Molecular recognition of an Erythrobacteraceae peptidase domain by a minibinder

The target was a peptidase S24/S26A/S26B/S26C domain-containing protein from Erythrobacteraceae, and the sequence used may represent just one of its domains. Its site lay mainly on strands, where hydrophobic side chains sat alongside serines and arginines.

Target sequence: MFGFSISRVRGTSLAPQLPHGSIVLFRRRKGLARGDIVLVDHPELGRIVRKITTVGRRGNVYLAGMARDETSEEPSSRIARELVRGVKFGKLF

Starting binder, 84 residues: DIEGMSEAELRRRARAIFRIMEPYMRRIEAAMRRRGASAELRRRFRASVDATRSAFRKVRNRRSFRAFREAVAEFVDDFADLGQ

In silico complex, binder last:
Amino acid sequence: MFGFSISRVRGTSLAPQLPHGSIVLFRRRKGLARGDIVLVDHPELGRIVRKITTVGRRGNVYLAGMARDETSEEPSSRIARELVRGVKFGKLF
Amino acid sequence: DIEGMSEAELRRRARAIFRIMEPYMRRIEAAMRRRGASAELRRRFRASVDATRSAFRKVRNRRSFRAFREAVAEFVDDFADLGQ
């Protein structure tokens, strides 16, 4: 049981597979890949749950449901890999 | 979907959930001690743990199982980030 995190999905970006309110289990994993559902410490939005769309060559990942605009009006879709807290391995309910 | 589940199945499912929650609650408690959490935060945490445990122990049917899930969800909303 050690070495995992629990978080509640907020919003609808992962519906219908993970509807708003889902309680999801995350653990660290060495590799990250397109399609992984991850728990992220986003610099602007805080701790959020999102899907990876692209794994960048320079240690970045890109998140679905985010604007790619770099203005202050919209959060960045690009996240340093180190800010990924874990990868979904289960759903509590 | 729990609609067709017997009491035994509901209690088995609740036990599986609580078995995962319990060590996580202990991890949060330890983190709060290390960080010097306020007395108010510690009281709210203990109350939420106690409510969750009580709801777990009372699971007999769909209504009480849903109440247990609600207690777990409230705990996660309020405290899960402290266990990171």
């Amino acid at each position: 049981m050690f070495g995992f995190s629990i978080s509640r999905v907020r919003g609808t970006s992962l519906a219908p597979q993970l509807p708003h309110g889902s309680i999801v289990l995350f653990r660290r994993r060495k590799g990250l890949a397109r399609g992984d559902i991850v728990l992220v410490d986003h610099p602007e939005l805080g701790r959020i749950v999102r899907k990876i769309t692209t794994v960048g060559r320079r240690g970045n990942v890109y998140l679905a449901g985010m604007a790619r605009d770099e203005t202050s009006e919209e959060p960045s879709s690009r996240i340093a890999r180190e800010l990924v807290r874990g990868v979904k391995f289960g759903k509590l309910f | 979907d729990i609609e067709g589940m017997s009491e035994a199945e509901l209690r088995r499912r609740a036990r599986a959930i609580f078995r995962i929650m319990e060590p996580y609650m202990r991890r949060i408690e330890a983190a709060m001690r290390r960080r010097g959490a306020s007395a108010e935060l510690r009281r709210r945490f203990r109350a939420s743990v106690d409510a969750t445990r009580s709801a777990f122990r009372k699971v007999r049917n769909r209504r009480s199982f849903r109440a247990f899930r609600e207690a777990v969800a409230e705990f996660v909303d309020d405290f899960a980030d402290l266990g990171q």

The binder met the site with its first and third helices and its C-terminal tail. Each design was compared with the parent sequence, meaning the best one up to that point, and every change refers to the binder. All structures and effects described here are model predictions that have not been tested by experiment.

The first design was I17F/R69K/A73G. I17 had rested against target L92 and F93, R69 had touched target F93, and A73 had only grazed the site. The combination was predicted to weaken binding and was set aside. F17 and K69 kept the same partners, and the backbone of G73 hydrogen-bonded to target R8. These contacts did not explain the loss, although glycine may have destabilized the helix.

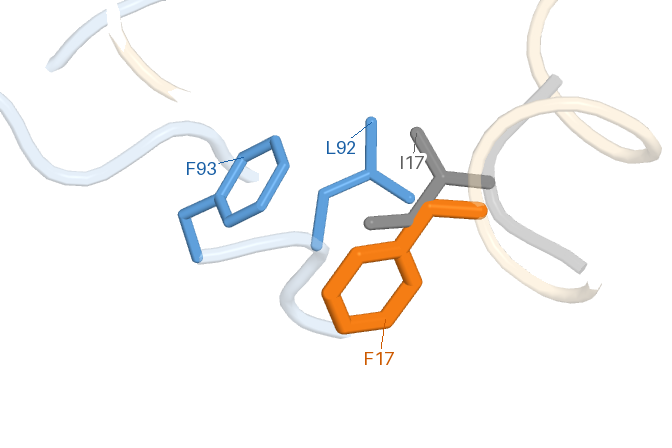
I17F beside target L92 and F93, with the old side chain gray, the new one orange and target residues blue, as in all close-ups. Only one of the repeated predictions is pictured each time, with dashes for its possible hydrogen bonds; the discussion ignores those that don't recur across predictions.

R27L/D77F/Q84M replaced three polar residues. R27 had hydrogen-bonded to the backbone of target F4, D77 had formed a salt bridge with target R8, and Q84 had hydrogen-bonded to target S5 and touched target R47. This design was predicted to bind much more weakly. The binder shifted, with L27 against target F4, F77 lacking a steady partner and M84 hardly engaged. Nonpolar side chains could not supply the lost polar bonds, which had probably helped hold the pose.

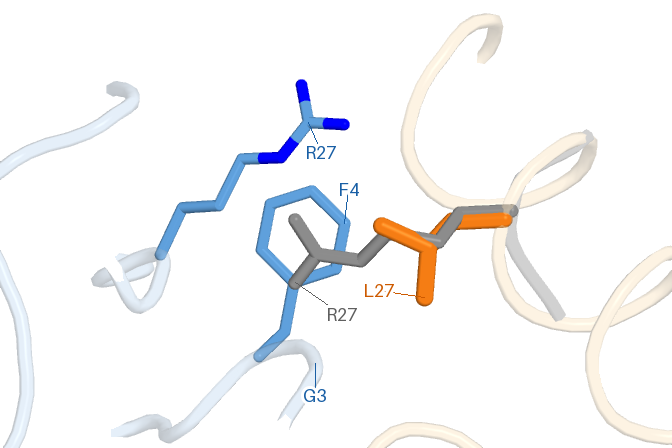
R27L near the target's G3, F4 and R27, with the old binder laid onto the new pose.

In I20V/M21H/R69Y, the original I20 had lain against target F4, L25 and L92, M21 against target L92, and R69 against target F93. The set was computed to be highly unfavorable. No reliable pose emerged, so it was only a conjecture that a smaller residue and a more polar one had loosened the hydrophobic contact around target L92.

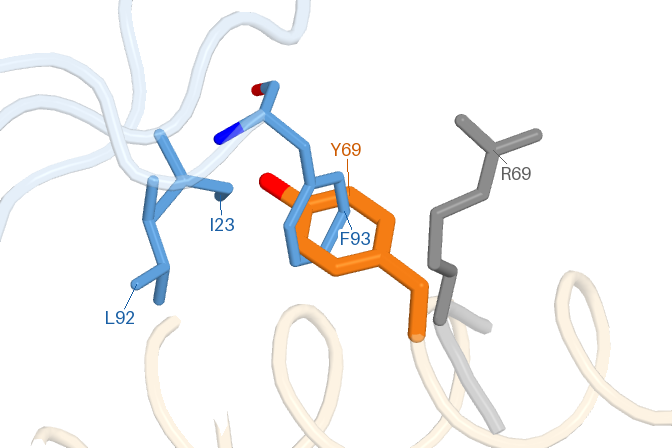
R69Y near target I23, L92 and F93, with the variant laid onto the earlier pose.

Y24F/R69Q altered a tyrosine that had covered target F4, S5 and I6, and the arginine beside target F93. The pair was predicted to strengthen binding and became the parent sequence. F24 also reached target M1 and L25, Q69 stayed on target F93, and M21 gained target I6. Without its hydroxyl, the ring may have settled more easily among nonpolar groups, but losing a positive charge near an arginine-rich target could also have helped.

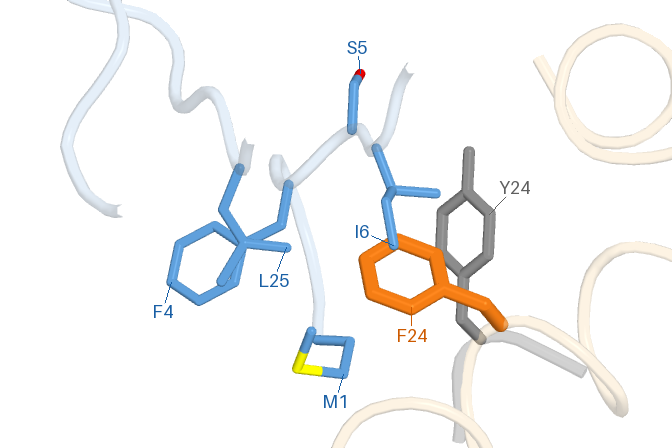
Y24F among target M1, F4, S5, I6 and L25.

F24Y/R27E restored the tyrosine in that patch and replaced the arginine bonded to the backbone of target F4. The design was predicted to bind more weakly. Y24 touched only target F4 and I6, while E27 lay against target M1 and F2. This fitted a preference for phenylalanine at position 24, though the lost hydrogen bond was an alternative explanation.

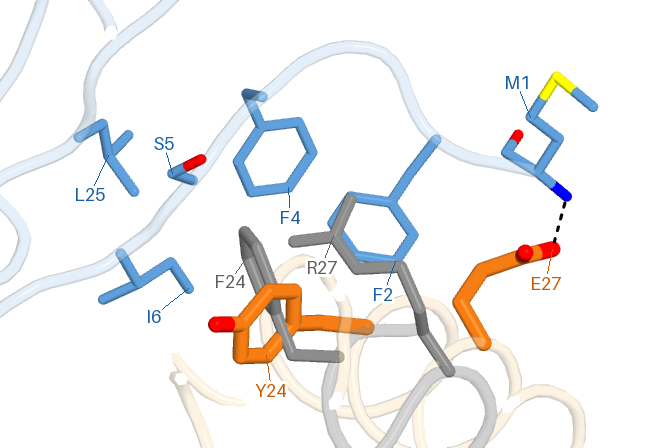
F24Y/R27E with target M1, F2, F4, S5, I6 and L25.

Next came Q69A/D77W/Q84M. In the parent sequence, Q69 touched target F93, D77 formed salt bridges with target R8 and R10, and Q84 met target S5 and hydrogen-bonded to the backbone of target I6. The changes were predicted to weaken binding greatly. The binder could not be placed with confidence, and removal of the carboxylate facing the arginines was one plausible cause.

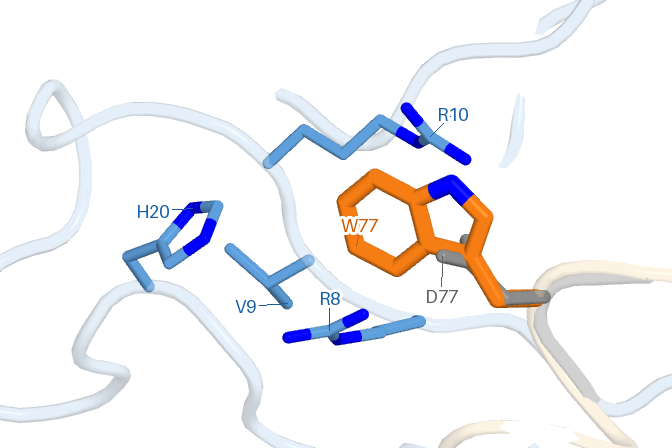
D77W near target R8, V9, R10 and H20, with the variant laid onto the earlier pose.

I17W/I20F/Q84W put aromatic rings where I17 had met target L92 and F93, I20 target L25 and L92, and Q84 target S5 and I6. Together they were computed to be very unfavorable. The pose was uncertain; the larger side chains may have kept the first helix from lying close to the strands.

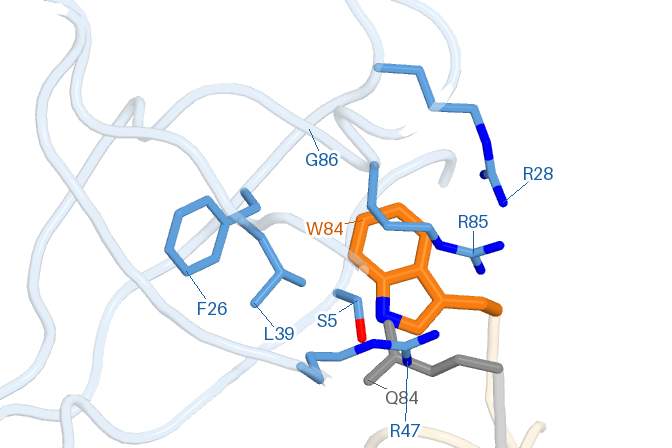
Q84W with target S5, F26, R28, L39, R47, R85 and G86.

F24A/V76L/Q84W changed the ring spanning target F4, I6 and their neighbors, the valine on target I6, S7 and I23, and the glutamine at target S5 and I6. Binding was predicted to be far weaker. In a displaced pose, A24 retained only target F4, L76 only target I6, and W84 just brushed target M1 and F2. D77 also lost its salt bridge to target R10. Poorer packing in the middle of the interface probably let the binder slide.

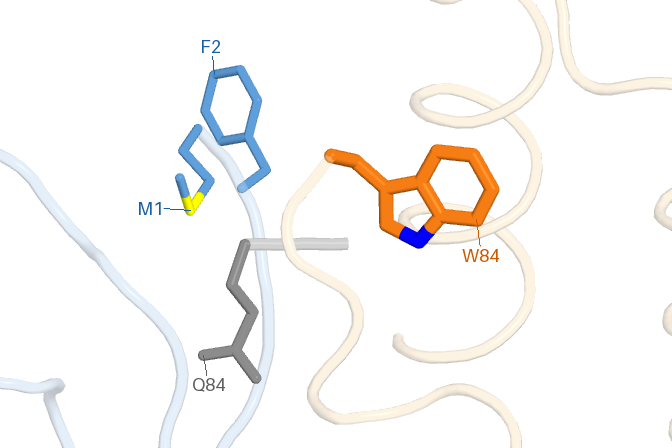
Q84W near target M1 and F2, with the old binder laid onto the new pose.

D77Y/D81E involved two aspartates, D77 paired with target R8 and R10, and D81 with target R47. The design was predicted to bind much more weakly, and its position on the target was unresolved. Because glutamate preserved the charge at 81, the loss of charge at 77 was the likelier cause, though the two were not separated.

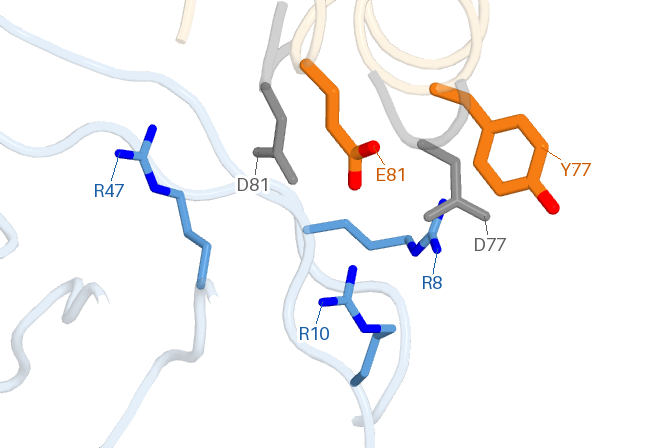
D77Y/D81E facing target R8, R10 and R47.

The single change V76A shortened the side chain lying on target I6, S7 and I23. It was predicted to weaken binding sharply, and no dependable pose was found. Valine's branched side chain probably filled a space against the strands that alanine left open.

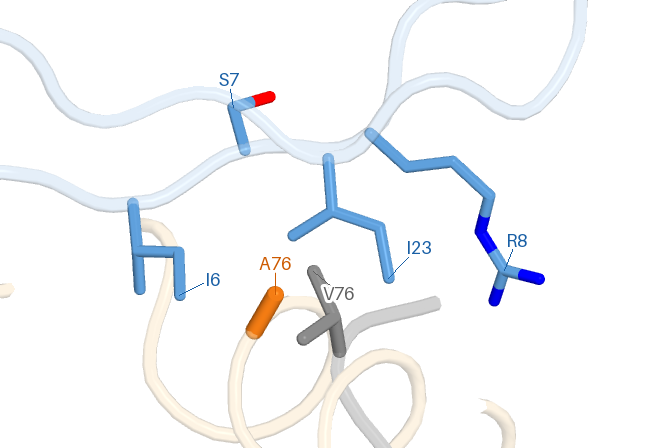
V76A beside target I6, S7, R8 and I23.

I20D introduced an acid where isoleucine had contacted target L25 and L92. This was computed to be strongly unfavorable. D20 kept only target L92, and the neighboring M21 and F24 lost target I6 and M1, respectively. A carboxylate beside leucines would give up water without finding a charged partner, which probably accounted for the penalty.

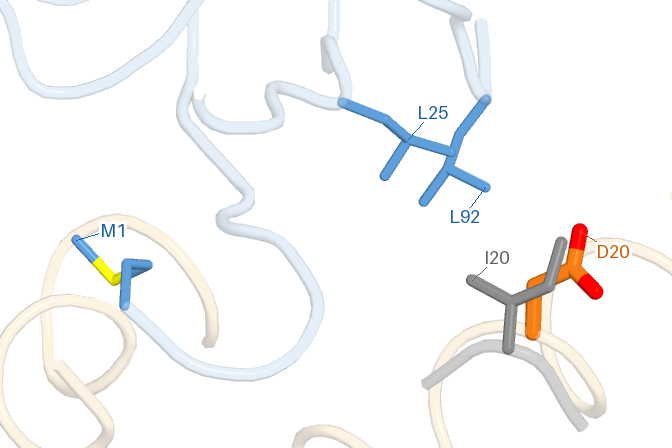
I20D near target M1, L25 and L92.

I17M/I20W/D77Y replaced both isoleucines around target L92 and the aspartate paired with target R8 and R10. The result was predicted to bind far more weakly. With no trustworthy pose, crowding at position 20 could not be distinguished from the loss of the salt bridges.

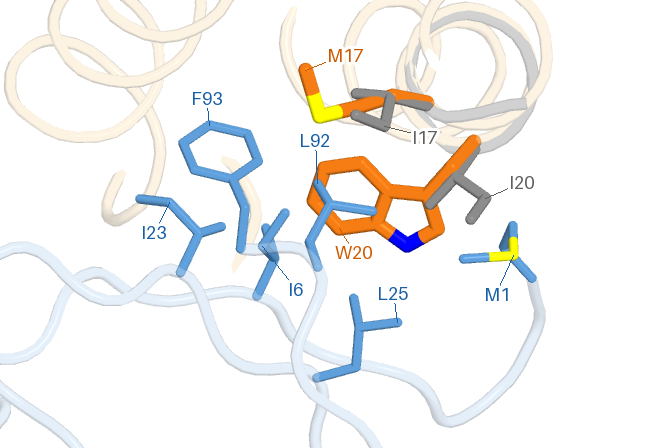
I20W and I17M among target M1, I6, I23, L25, L92 and F93, with the variant laid onto the earlier pose.

In Q69S/V76M, the glutamine had touched target F93 and the valine target I6, S7 and I23. The pair was computed to be highly unfavorable, and the model did not settle on a pose. Taken with the alanine and leucine variants, this suggested that position 76 needed valine's compact shape, although only alanine had been tried alone.

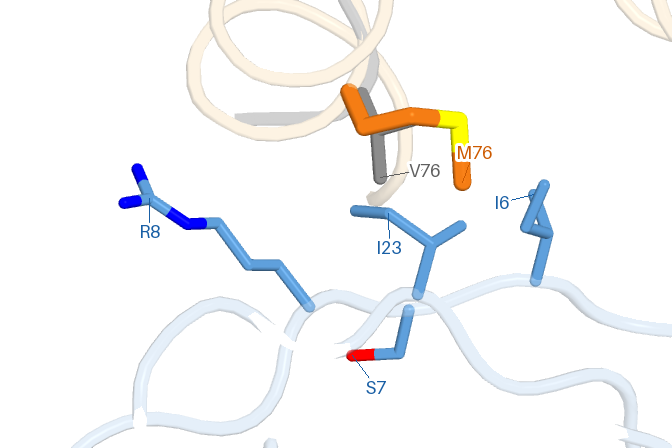
V76M near target I6, S7, R8 and I23, with the variant laid onto the earlier pose.

P23F exchanged a proline in the first helix that had touched target M1. It was predicted to strengthen binding and was carried forward. F23 lay against target F4, while F24 let go of target M1. The gain probably came from contact between the aromatic rings, perhaps aided by a more regular helix without proline.

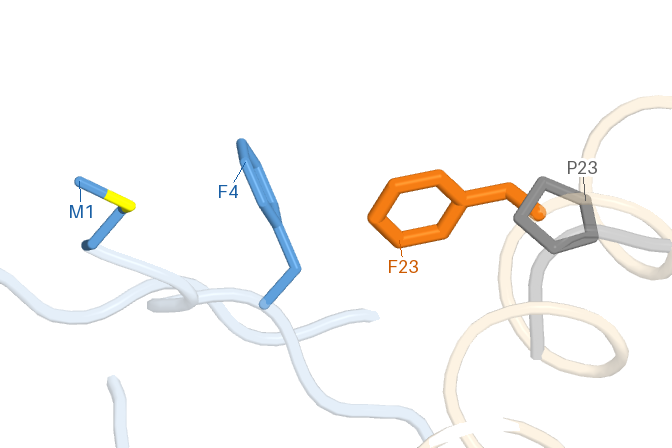
P23F with target M1 and F4.

I20L substituted an isomer for the isoleucine on target L25 and L92. This design was predicted to bind more weakly. L20 kept both partners, but F23 lost target F4. The different branching may have nudged the helix, suggesting that shape mattered here as well as hydrophobicity.

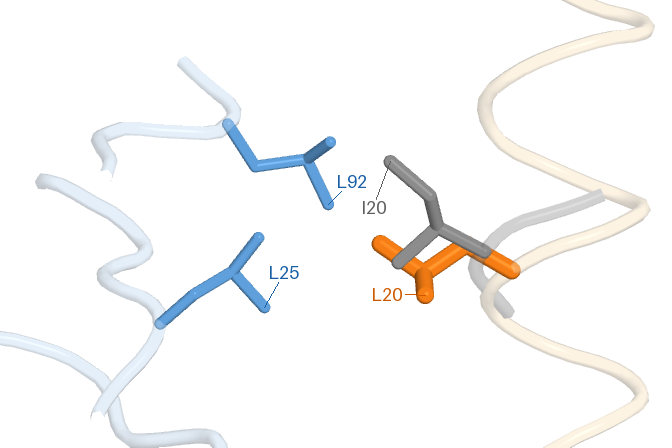
I20L against target L25 and L92.

E29G/G83L/Q84D changed two residues without lasting target contacts, along with Q84, which by then hydrogen-bonded to target R85. The design was predicted to bind more tightly and became the parent sequence. G29 remained unengaged and D84 only skimmed target R85, but backbone hydrogen bonds now joined L83 to target R85 and D81 to target R47. F23 gained target F2, whereas R27 lost its bond to target F4 and I17 left target L92. A better-seated tail may have outweighed these losses, though no single change could be credited.

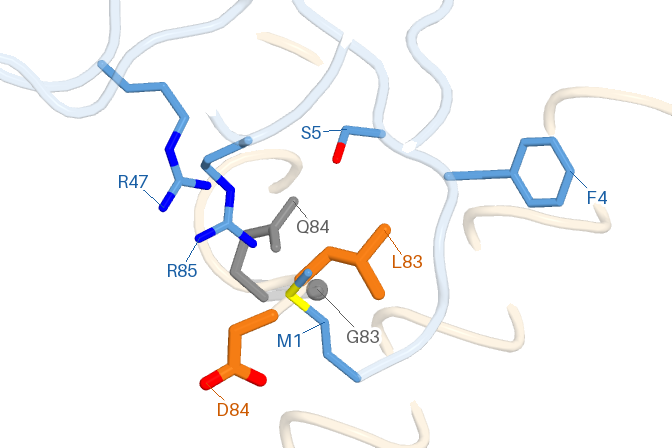
Q84D and G83L with target M1, F4, S5, R47 and R85.

R27Q/D81P replaced the arginine now resting on target F2 and the aspartate whose backbone bonded to target R47. Predicted binding was essentially unchanged, and the parent sequence was retained. Q27 had no steady partner and P81 scarcely reached target R47, while I17 and M21 regained target L92. Either the lost contacts contributed little or the new ones made up for them.

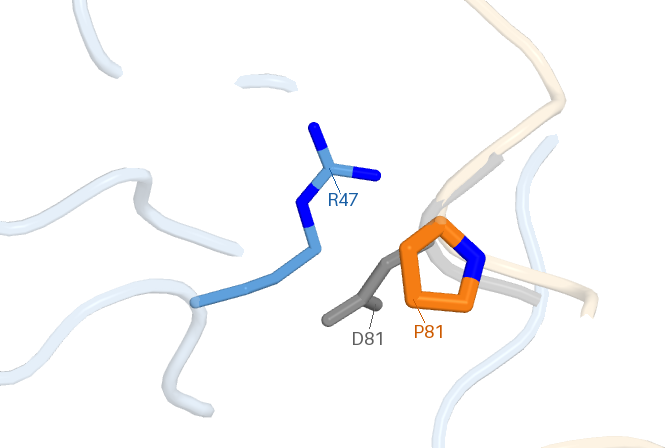
D81P beside target R47.

In I17F/D77V, the isoleucine had touched target F93 and the aspartate had paired with target R8 and R10. The changes were predicted to weaken binding severely. F17 reached both target L92 and F93, while V77 merely rested against target R8. The missing salt bridges were the likely cost, although F17 had also appeared in an earlier design predicted to be weaker.

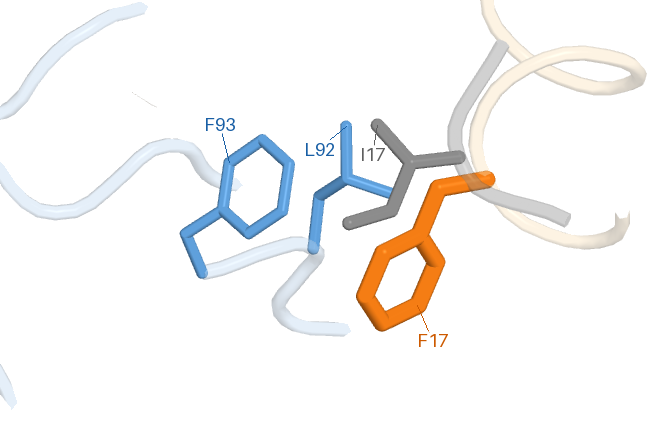
I17F against target L92 and F93.

A73K/D77N/D84N altered the alanine on target R8, the aspartate bridging target R8 and R10, and the aspartate near target R85. The set was computed to be unfavorable. K73 touched target I23, N77 hydrogen-bonded to target R10, and N84 remained marginal. All three changes made the binder more positive, which probably suited the arginines poorly, though asparagine may have preserved part of the role of D77.

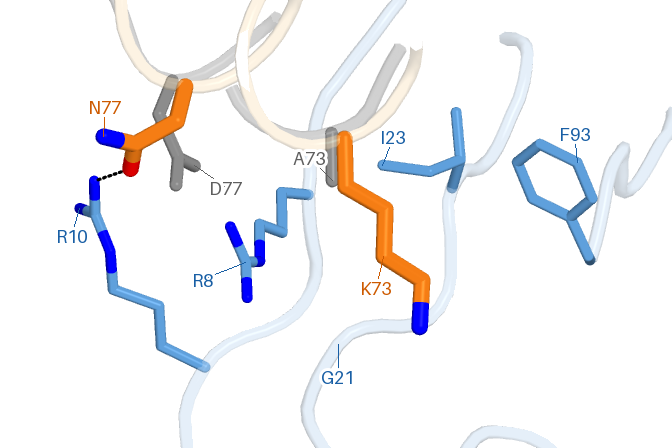
A73K and D77N with target R8, R10, G21, I23 and F93.

The best design overall carried P23F/Y24F/E29G/R69Q/G83L/Q84D. It was predicted to bind much more tightly than the starting binder, with a confidently modelled interface.

Final sequence: DIEGMSEAELRRRARAIFRIMEFFMRRIGAAMRRRGASAELRRRFRASVDATRSAFRKVRNRRSFRAFQEAVAEFVDDFADLLD

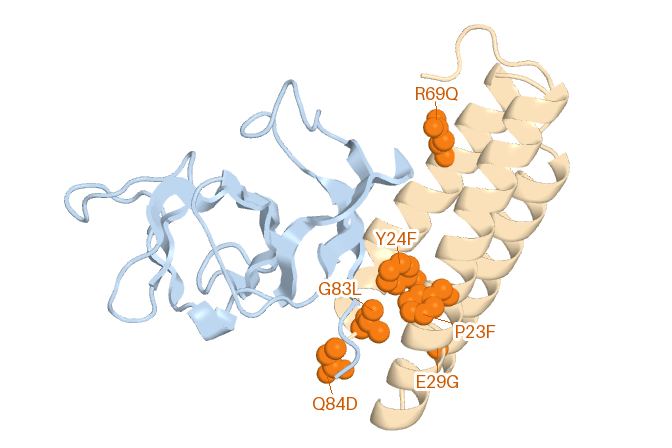
The final complex, with the target pale blue, the binder pale orange and the side chains that differ from the start as orange spheres.

For this target, the predictions favored closely fitting hydrophobic side chains flanked by polar contacts. On the binder's first helix, these were isoleucines at 17 and 20 against target F93 and L92, and phenylalanines at 23 and 24 covering target F2, F4, I6 and L25. On the third helix, they favored valine at 76 against target I6 and I23, and aspartate at 77 facing target R8 and R10. A tail with backbone hydrogen bonds to target R47 and R85 accompanied a further predicted gain, while positions 27 and 81 appeared more tolerant. The predictions argued against charge or altered shape at 20, a smaller or larger residue at 76, and loss of the acid at 77, especially to a hydrophobic side chain, although that position was never changed alone.